# Designing a minibinder for a Suppressor of fused-like protein

The target is a Suppressor of fused-like domain-containing protein from Mycobacteriales.

Target sequence: MASTSLSPDLRAWAQAAGYTTLDDDADAIELRPLNGANTRYHLRPHGNQGVVLARTEPDTDPDEHIVLLIASPKVVEHHLYSLFGDDIREDLALPYLQLPWAHSDLAPGYTLGAGAEESQVLVHHSRGAIATAPDPAFALLTLVPLSHLLGFSAADLRRAFMAEDGAPLLSNGYYAPR

Starting binder sequence: MRRRRRRRLLRDAERAVKELRDLLRHFDDPDAILYEFRDVLDEYRHNEIFFFLVYYVARRKNPEVADRIAEYYAR

Here is the predicted structure of the unmutated complex.
């Protein structure tokens, strides 16, 4: 029975990125930008232990777009460190941190499998399905980096997104060995 | 390859892909689609992630549009 609540450290990271967290009972969390930007993120339960990560743009497109279906809350937080890390870097005028995203860049122990309706599934050889990208156009861009983010602690990820060159996540523009 | 600047494209890419999908749903004529989408293509002309995404999306629905996008990118 994994909770959909976010850890205090991730809530602080989101706040540093300019997002307030709004809890709606035990079922959902909205991540709303404080600066009036139009993009909102939503986390809600999916099945027994899963989480849906969705995006809305209420001023221009109220339709919800599912970004990822995620197997556990811990995986959600690793993705969100990267997602909000991009916003933090932009605010600090740090260079965009390009995470390699080719299929050949998948971390050892991971593969991509086919899911329903052309979705793509990140699969770990021993842990099974980790996350599903419903939109195959974005599958490589989201799932390949995720396979590496999961190999780092939250503290290392915070350090990586504060470092100009992305260390310790990246070394010379490519994922560091773990 | 260009420097890392102006790589805040992921938020804008999701919006652009939705716009392209809407155009592909409503129009069959490649000229009409490219006319409506031209400003987005111009804005991100040298961005390889953007090109991959829009080419991928167009290829699946209207291969002629995808070919035209590839020609645009090669200019």
């Amino acid at each position: 029975m994994a909770s959909t609540s976010l850890s205090p450290d991730l809530r602080a990271w989101a706040q540093a990125a300019g997002y307030t967290t709004l809890d709606d009972d035990a079922d959902a969390i909205e991540l709303r930008p404080l600066n009036g930007a139009n993009t909102r993120y939503h986390l809600r339960p999916h099945g027994n232990q899963g989480v849906v990560l969705a995006r809305t743009e209420p001023d221009t497109d109220p339709d919800e777009h599912i970004v990822l279906l995620i197997a556990s809350p811990k995986v959600v937080e690793h993705h969100l460190y990267s997602l909000f890390g991009d916003d933090i870097r932009e605010d600090l005028a740090l260079p965009y941190l390009q995470l390699p995203w080719a299929h050949s860049d998948l971390a050892p122990g991971y593969t991509l499998g086919a899911g329903a309706e052309e979705s793509q599934v990140l699969v770990h050889h021993s842990r099974g399905a980790i996350a599903t990208a419903p939109d195959p156009a974005f599958a490589l861009l989201t799932l390949v980096p995720l396979s590496h983010l999961l190999g780092f602690s939250a503290a290392d990820l915070r350090r990586a997104f504060m470092a100009e060159d992305g260390a310790p996540l990246l070394s010379n523009g490519y994922y560091a060995p773990r | 390859m260009r420097r890392r600047r102006r790589r805040r494209l992921l938020r804008d890419a999701e919006r652009a892909v939705k716009e392209l999908r809407d155009l592909l749903r409503h129009f069959d004529d490649p000229d009409a689609i490219l006319y409506e989408f031209r400003d987005v293509l111009d804005e991100y002309r040298h961005n390889e992630i953007f090109f991959f995404l829009v080419y991928y999306v167009a290829r699946r629905k209207n291969p002629e549009v995808a070919d035209r996008i590839a020609e645009y990118y090669a200019r």

All structures and effects on binding described here are computed, and none has been tested experimentally.

Variant 1. Once I49V/L53I is made, the predicted interaction with the target is undermined. In helix 3 of the starting binder, I49 rests against target W101 and L141, and L53 against target A137, F138 and L141. Both substitutions keep the surface hydrophobic but alter its shape. The variant cannot be placed reliably on the target, so contacts offer no explanation. The starting design stays.

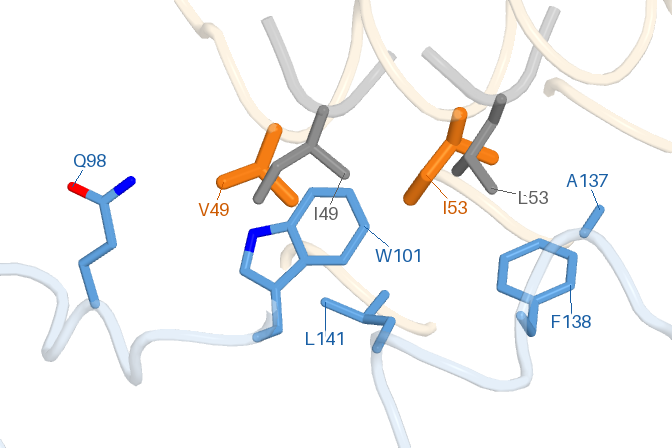
I49V/L53I near target W101, A137, F138 and L141, with old side chains gray, new ones orange and target residues blue. Dashes in these pictures mark polar contacts in a single prediction; the text counts only contacts that most of the models share.

Variant 2. The modeled interaction of the R3P/L53A variant gains greatly in strength over the starting design. In helix 1, R3 had no lasting contact, whereas P3 grazes target E90. A53 keeps target A137 and F138 but gives up L141. The binder shifts: its R4 gains salt bridges to target D87 and E90, while its R15 loses one to target E57. A smaller residue 53 may let the binder settle differently, though neither substitution is tested alone. Both are carried forward.

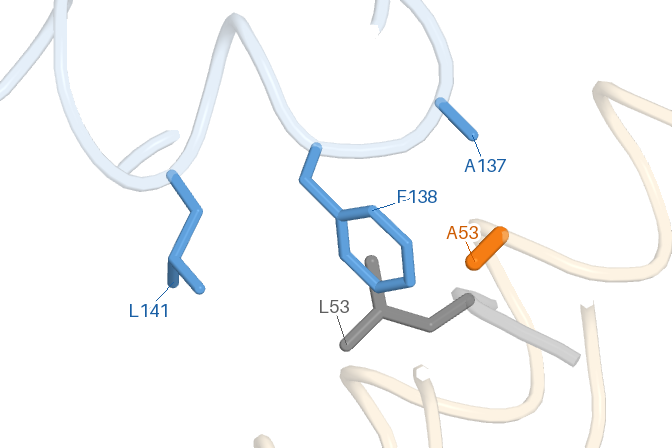
L53A beside target A137, F138 and L141.

Variant 3. Relative to the best design so far, R4K/R21E makes the predicted interaction much weaker. In helix 1, R4 forms salt bridges with target D87, E90 and D91; lysine keeps only the one to D91. Binder R21 pairs with target D135, whereas E21 loses that contact and would be repelled by aspartate. Either loss could matter, and both substitutions are dropped.

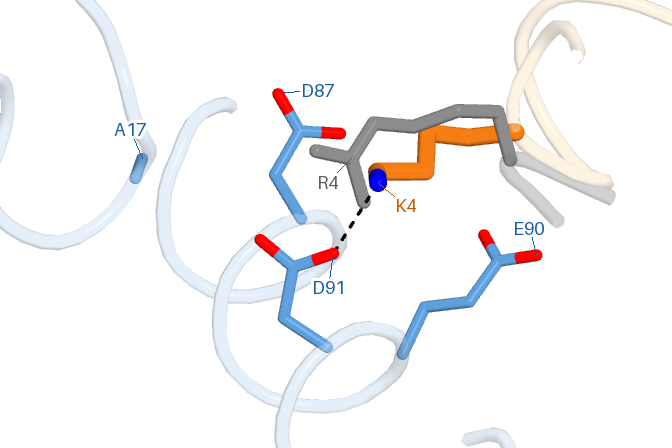
R4K beside target D87, E90 and D91.

Variant 4. The R4E/Y56H variant is modeled as an impaired binder. E4 loses the hold R4 had on target D87, E90 and D91, as expected for an acid facing other acids. In helix 3, H56 lies against target P136 and A137 just as tyrosine did. The contacts point toward the charge reversal without isolating it, and neither substitution is kept.

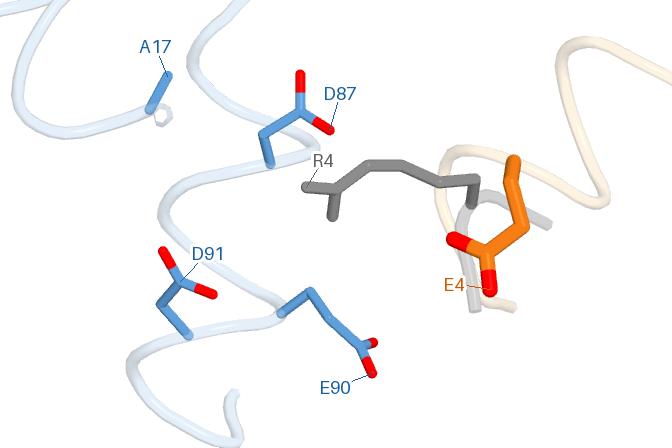
R4E near target D87, E90 and D91.

Variant 5. Here is what R11E/E48Y does: it sharply lowers predicted affinity. Binder R11, in helix 1, pairs with target E57 while sitting near the like-charged target R55. Binder E48, in helix 3, touches target W101. No dependable bound structure emerges, so repulsion between E11 and target E57 and crowding by Y48 are only possibilities. Both substitutions are discarded.

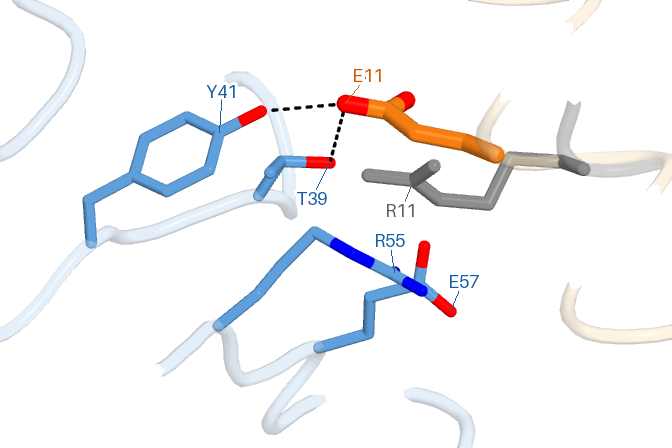
R11E among target T39, Y41, R55 and E57.

Variant 6. Once I49V is made alone, the predicted interaction is about as strong as in the best design so far. Valine retains isoleucine's contacts with target F138 and L141 and adds W101. This hydrophobic patch apparently accepts either branched side chain, which casts some suspicion on L53I in variant 1, although the background differed. I49 stays.

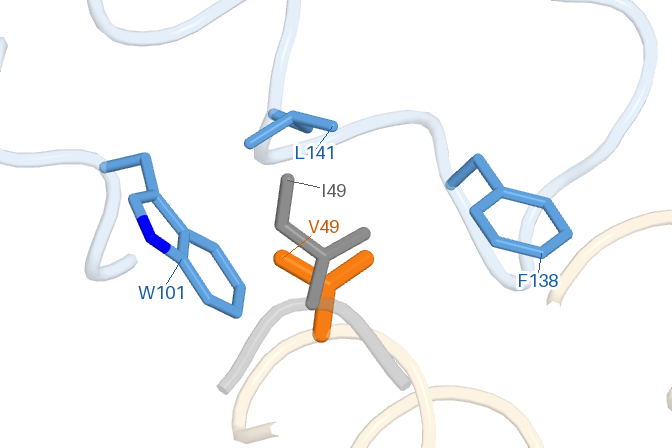
I49V beside target W101, F138 and L141.

Variant 7. The predicted interaction of the R6K/A53H variant loses a great deal of strength. Binder R6, in helix 1, hydrogen-bonds to target Y96 and touches L141, while binder A53 sits against target A137 and F138. Histidine may be too bulky or polar there, but the modeled complex is too uncertain to show this. Neither substitution is retained.

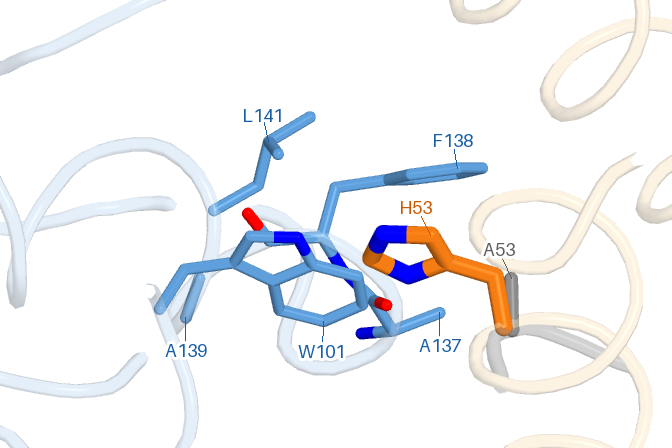
A53H, overlaid on the earlier pose, near target W101, A137, F138 and L141.

Variant 8. Relative to the best design so far, R4L/I49L makes the modeled interaction far weaker. L4 cannot form arginine's salt bridges with target D87, E90 and D91. L49 remains hydrophobic but branches differently from the isoleucine that meets target F138 and L141. With no trustworthy placement of the binder, the cause stays unresolved, and the pair is dropped.

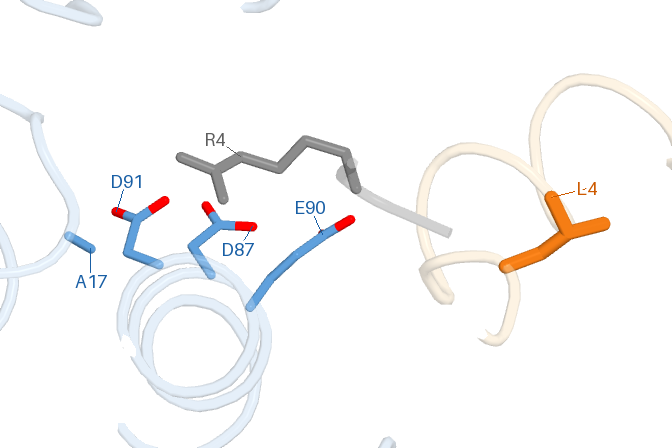
R4L, overlaid on the earlier pose, near target D87, E90 and D91.

Variant 9. The R5T/L10Y variant is predicted to be a poorer binder. In helix 1, R5 only brushes target E90, while T5 contacts both D86 and E90. Y10 keeps leucine's contact with target F138 and adds L141. However, binder R4 loses its salt bridges to target D87 and E90, a cost that may outweigh the new contacts. Neither substitution is kept.

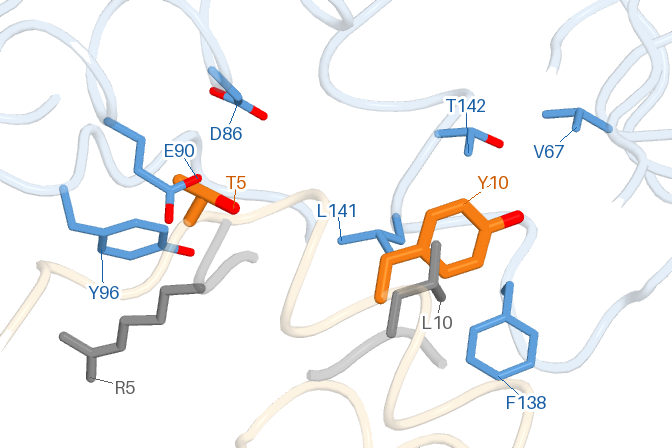
R5T/L10Y near target D86, E90, F138 and L141.

Variant 10. R6Y raises this binder's predicted affinity. Like arginine, tyrosine hydrogen-bonds to target Y96 and lies against it, though the contact with target L141 disappears. The binder's N-terminus also engages: M1 makes a backbone-to-backbone hydrogen bond with target Y96, R2 bonds to the backbone of target E90, and P3 meets target R89. The aromatic ring may help seat this end, offsetting the lost salt bridge between binder R4 and target D87. R6Y joins R3P/L53A in the best design so far.

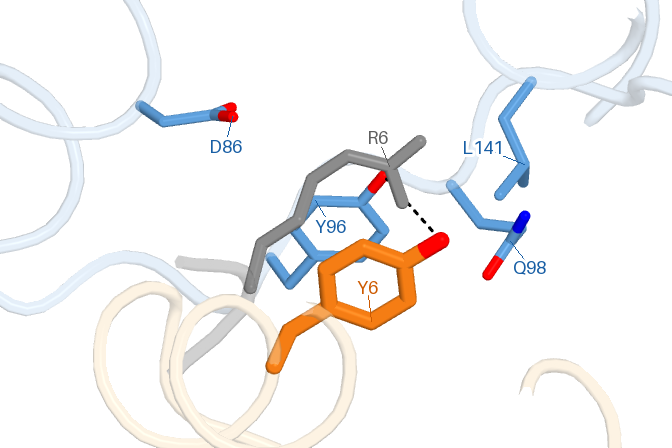
R6Y near target D86, Y96, Q98 and L141.

Variant 11. Once I49V/F52H is made, the predicted interaction is severely undermined. V49 keeps target F138 and L141. In helix 3, F52 contacts target W101 and L140, but the more polar histidine retains only W101. Binder M1 also loses its bond to target Y96. Since I49V alone was tolerated in an earlier background, F52H is the likelier cause. Both are discarded.

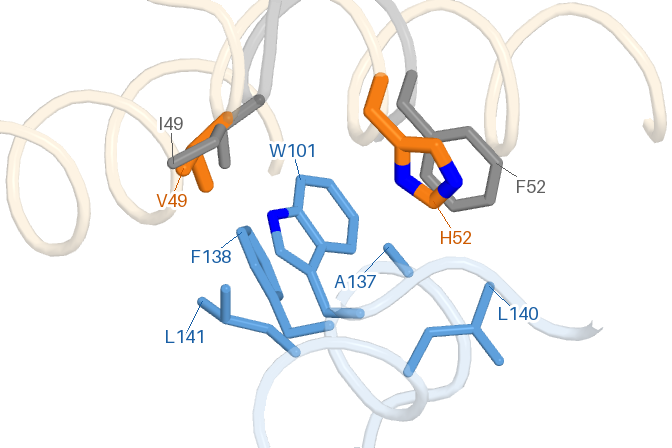
I49V/F52H beside target W101, F138, L140 and L141.

Variant 12. The modeled interaction of the R7Q variant loses considerable strength against the best design so far. In helix 1, R7 forms a salt bridge with target D87; neutral glutamine instead hydrogen-bonds to target Y41. The backbone bonds from binder M1 and R2 to target Y96 and E90 also vanish. This lone substitution suggests that the charge pair helps anchor the whole N-terminal end. R7 stays.

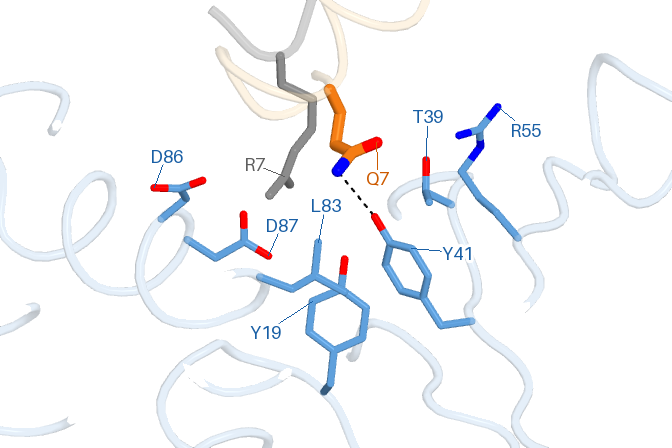
R7Q near target Y41, D86 and D87.

Variant 13. Relative to the best design so far, Y6Q/Y56H makes the predicted interaction much weaker. Q6 still touches target Y96 but lacks tyrosine's ring and hydrogen bond. H56 again preserves the contacts with target P136 and A137. Position 6 shows the clearer loss, but both variants containing Y56H fare worse, so it may contribute. Neither is carried forward.

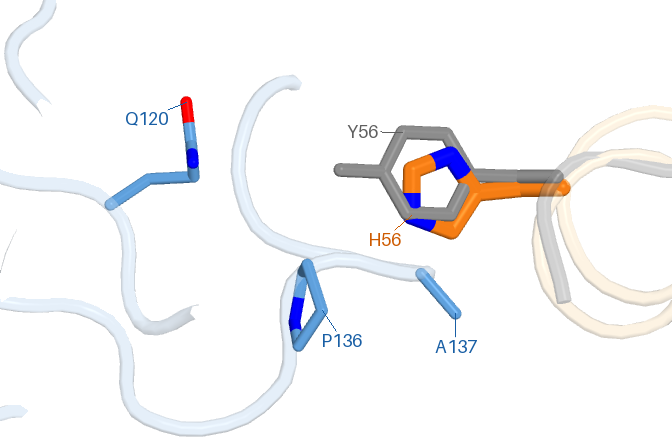
Y56H beside target Q120, P136 and A137.

Variant 14. The R2M/A53G variant is modeled as a badly impaired binder. In the N-terminal loop, R2 holds target E90 through a salt bridge and a hydrogen bond to its backbone; methionine hardly reaches it. A53 rests on target F138, whereas G53 only skims A137 and F138, and glycine tends to destabilize helices. Either substitution could be costly, and both are dropped.

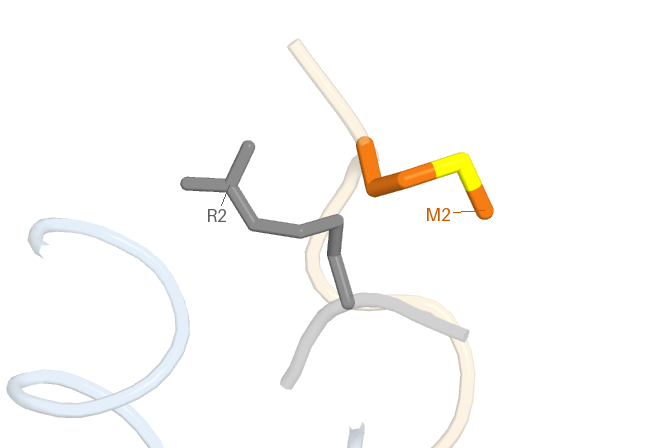
R2M, with the old binder overlaid on the new pose and no target residue near enough to draw.

Variant 15. Here is what P3S/Y6E does: it lowers predicted affinity. Binder P3 nestles among target D86, R89, E90, P95 and Y96, while serine keeps only E90. E6 touches target Y96 without hydrogen-bonding to it and brings negative charge toward an acidic region. The backbone bonds made by binder M1 and R2 disappear too, suggesting a loosened N-terminus. P3 and Y6 stay.

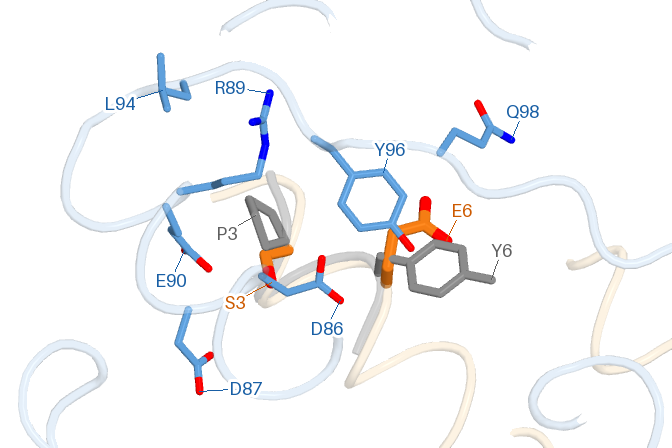
P3S/Y6E near target D86, R89, E90 and Y96.

Variant 16. Once R11Q/A53S is made, the modeled interaction is greatly undermined. Q11 removes the like-charge pairing with target R55 but trades the salt bridge to target E57 for hydrogen bonds to T39 and E57. S53 keeps target F138 and bonds to the backbone of target A137. These bonds apparently do not compensate for the lost charge pair or for lost contacts at binder M1 and P3. Both substitutions are discarded.

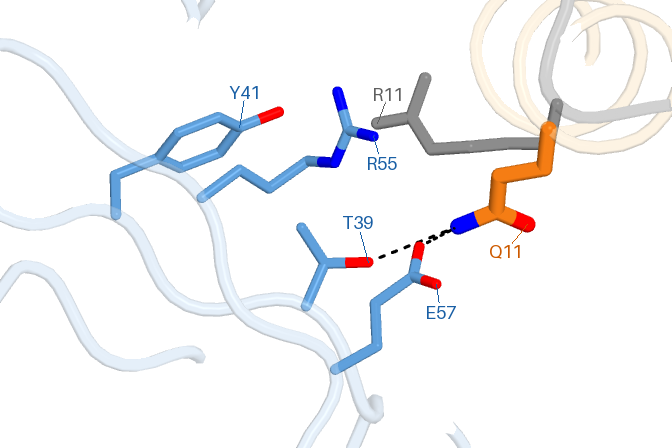
R11Q among target T39, Y41, R55 and E57.

Variant 17. The predicted interaction of the E48P variant loses strength against the best design so far. E48 only grazes target W101, and proline makes no lasting contact. So small a change hardly explains the result; proline, lacking a backbone hydrogen-bond donor, may instead disturb helix 3. E48 stays.

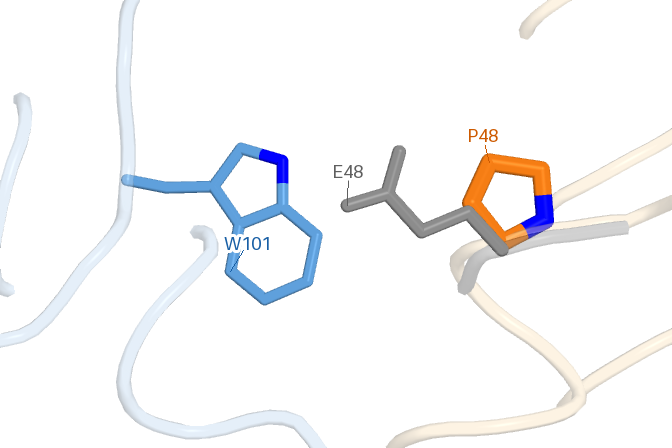
E48P near target W101.

Variant 18. Relative to the best design so far, Y56V/R60L makes the predicted interaction stronger. In helix 3, the smaller V56 keeps tyrosine's contacts with target P136 and A137. R60 scarcely reaches target E118, whereas L60 lies against both E118 and P136. Binder V17 gains contact with target A137, and binder K18 forms a salt bridge with target D61. Compact nonpolar side chains may let the binder sit closer, though the two contributions cannot be separated. Both are kept.

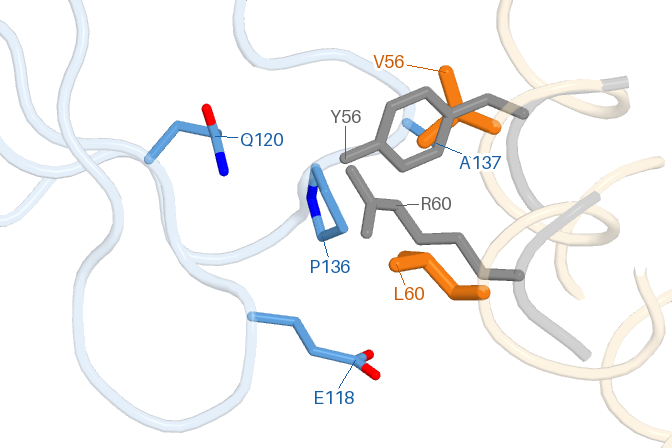
Y56V/R60L beside target E118, P136 and A137.

The best design overall carries R3P/R6Y/L53A/Y56V/R60L. Its interface is modeled with confidence, and it is predicted to bind far better than the starting design.

Final binder sequence: MRPRRYRRLLRDAERAVKELRDLLRHFDDPDAILYEFRDVLDEYRHNEIFFFAVYVVARLKNPEVADRIAEYYAR

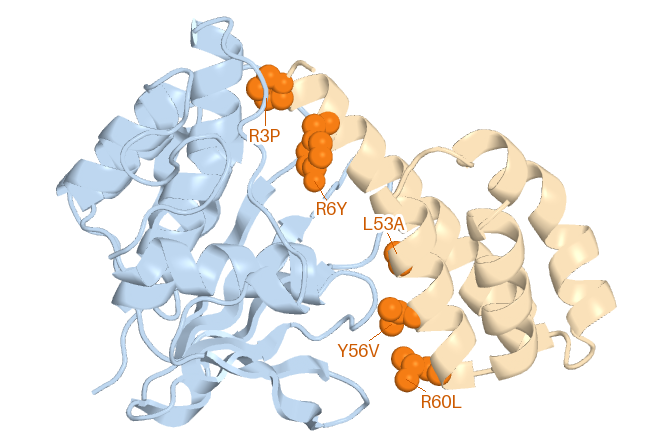
The final complex, with the target pale blue, the binder pale orange and side chains that differ from the start as orange spheres.

The predictions favor a binder that holds two regions of this target. Around target D86, D87, E90 and Y96, they favor arginine at binder positions 2, 4 and 7, proline at 3 and tyrosine at 6, with the M1 backbone bonded to target Y96. Single substitutions support Y6 and R7 most directly. Farther along helix 1, binder R11, E14, K18 and R21 supply opposite charges to target E57, R55, D61 and D135, respectively.

Around target W101 and P136 to L141, the predictions favor nonpolar side chains of suitable size. Binder L10, A13 and V17 meet target F138, while helix 3 offers isoleucine or valine at 49, phenylalanine at 52, alanine at 53, valine at 56 and leucine at 60.

The predictions disfavor losing the charge at binder position 7 or placing proline at 48. Less certainly, because the evidence comes from paired substitutions, they argue against removing or reversing the other charges that face target acids, putting histidine at 52 or 56, and replacing A53 with histidine, serine or glycine.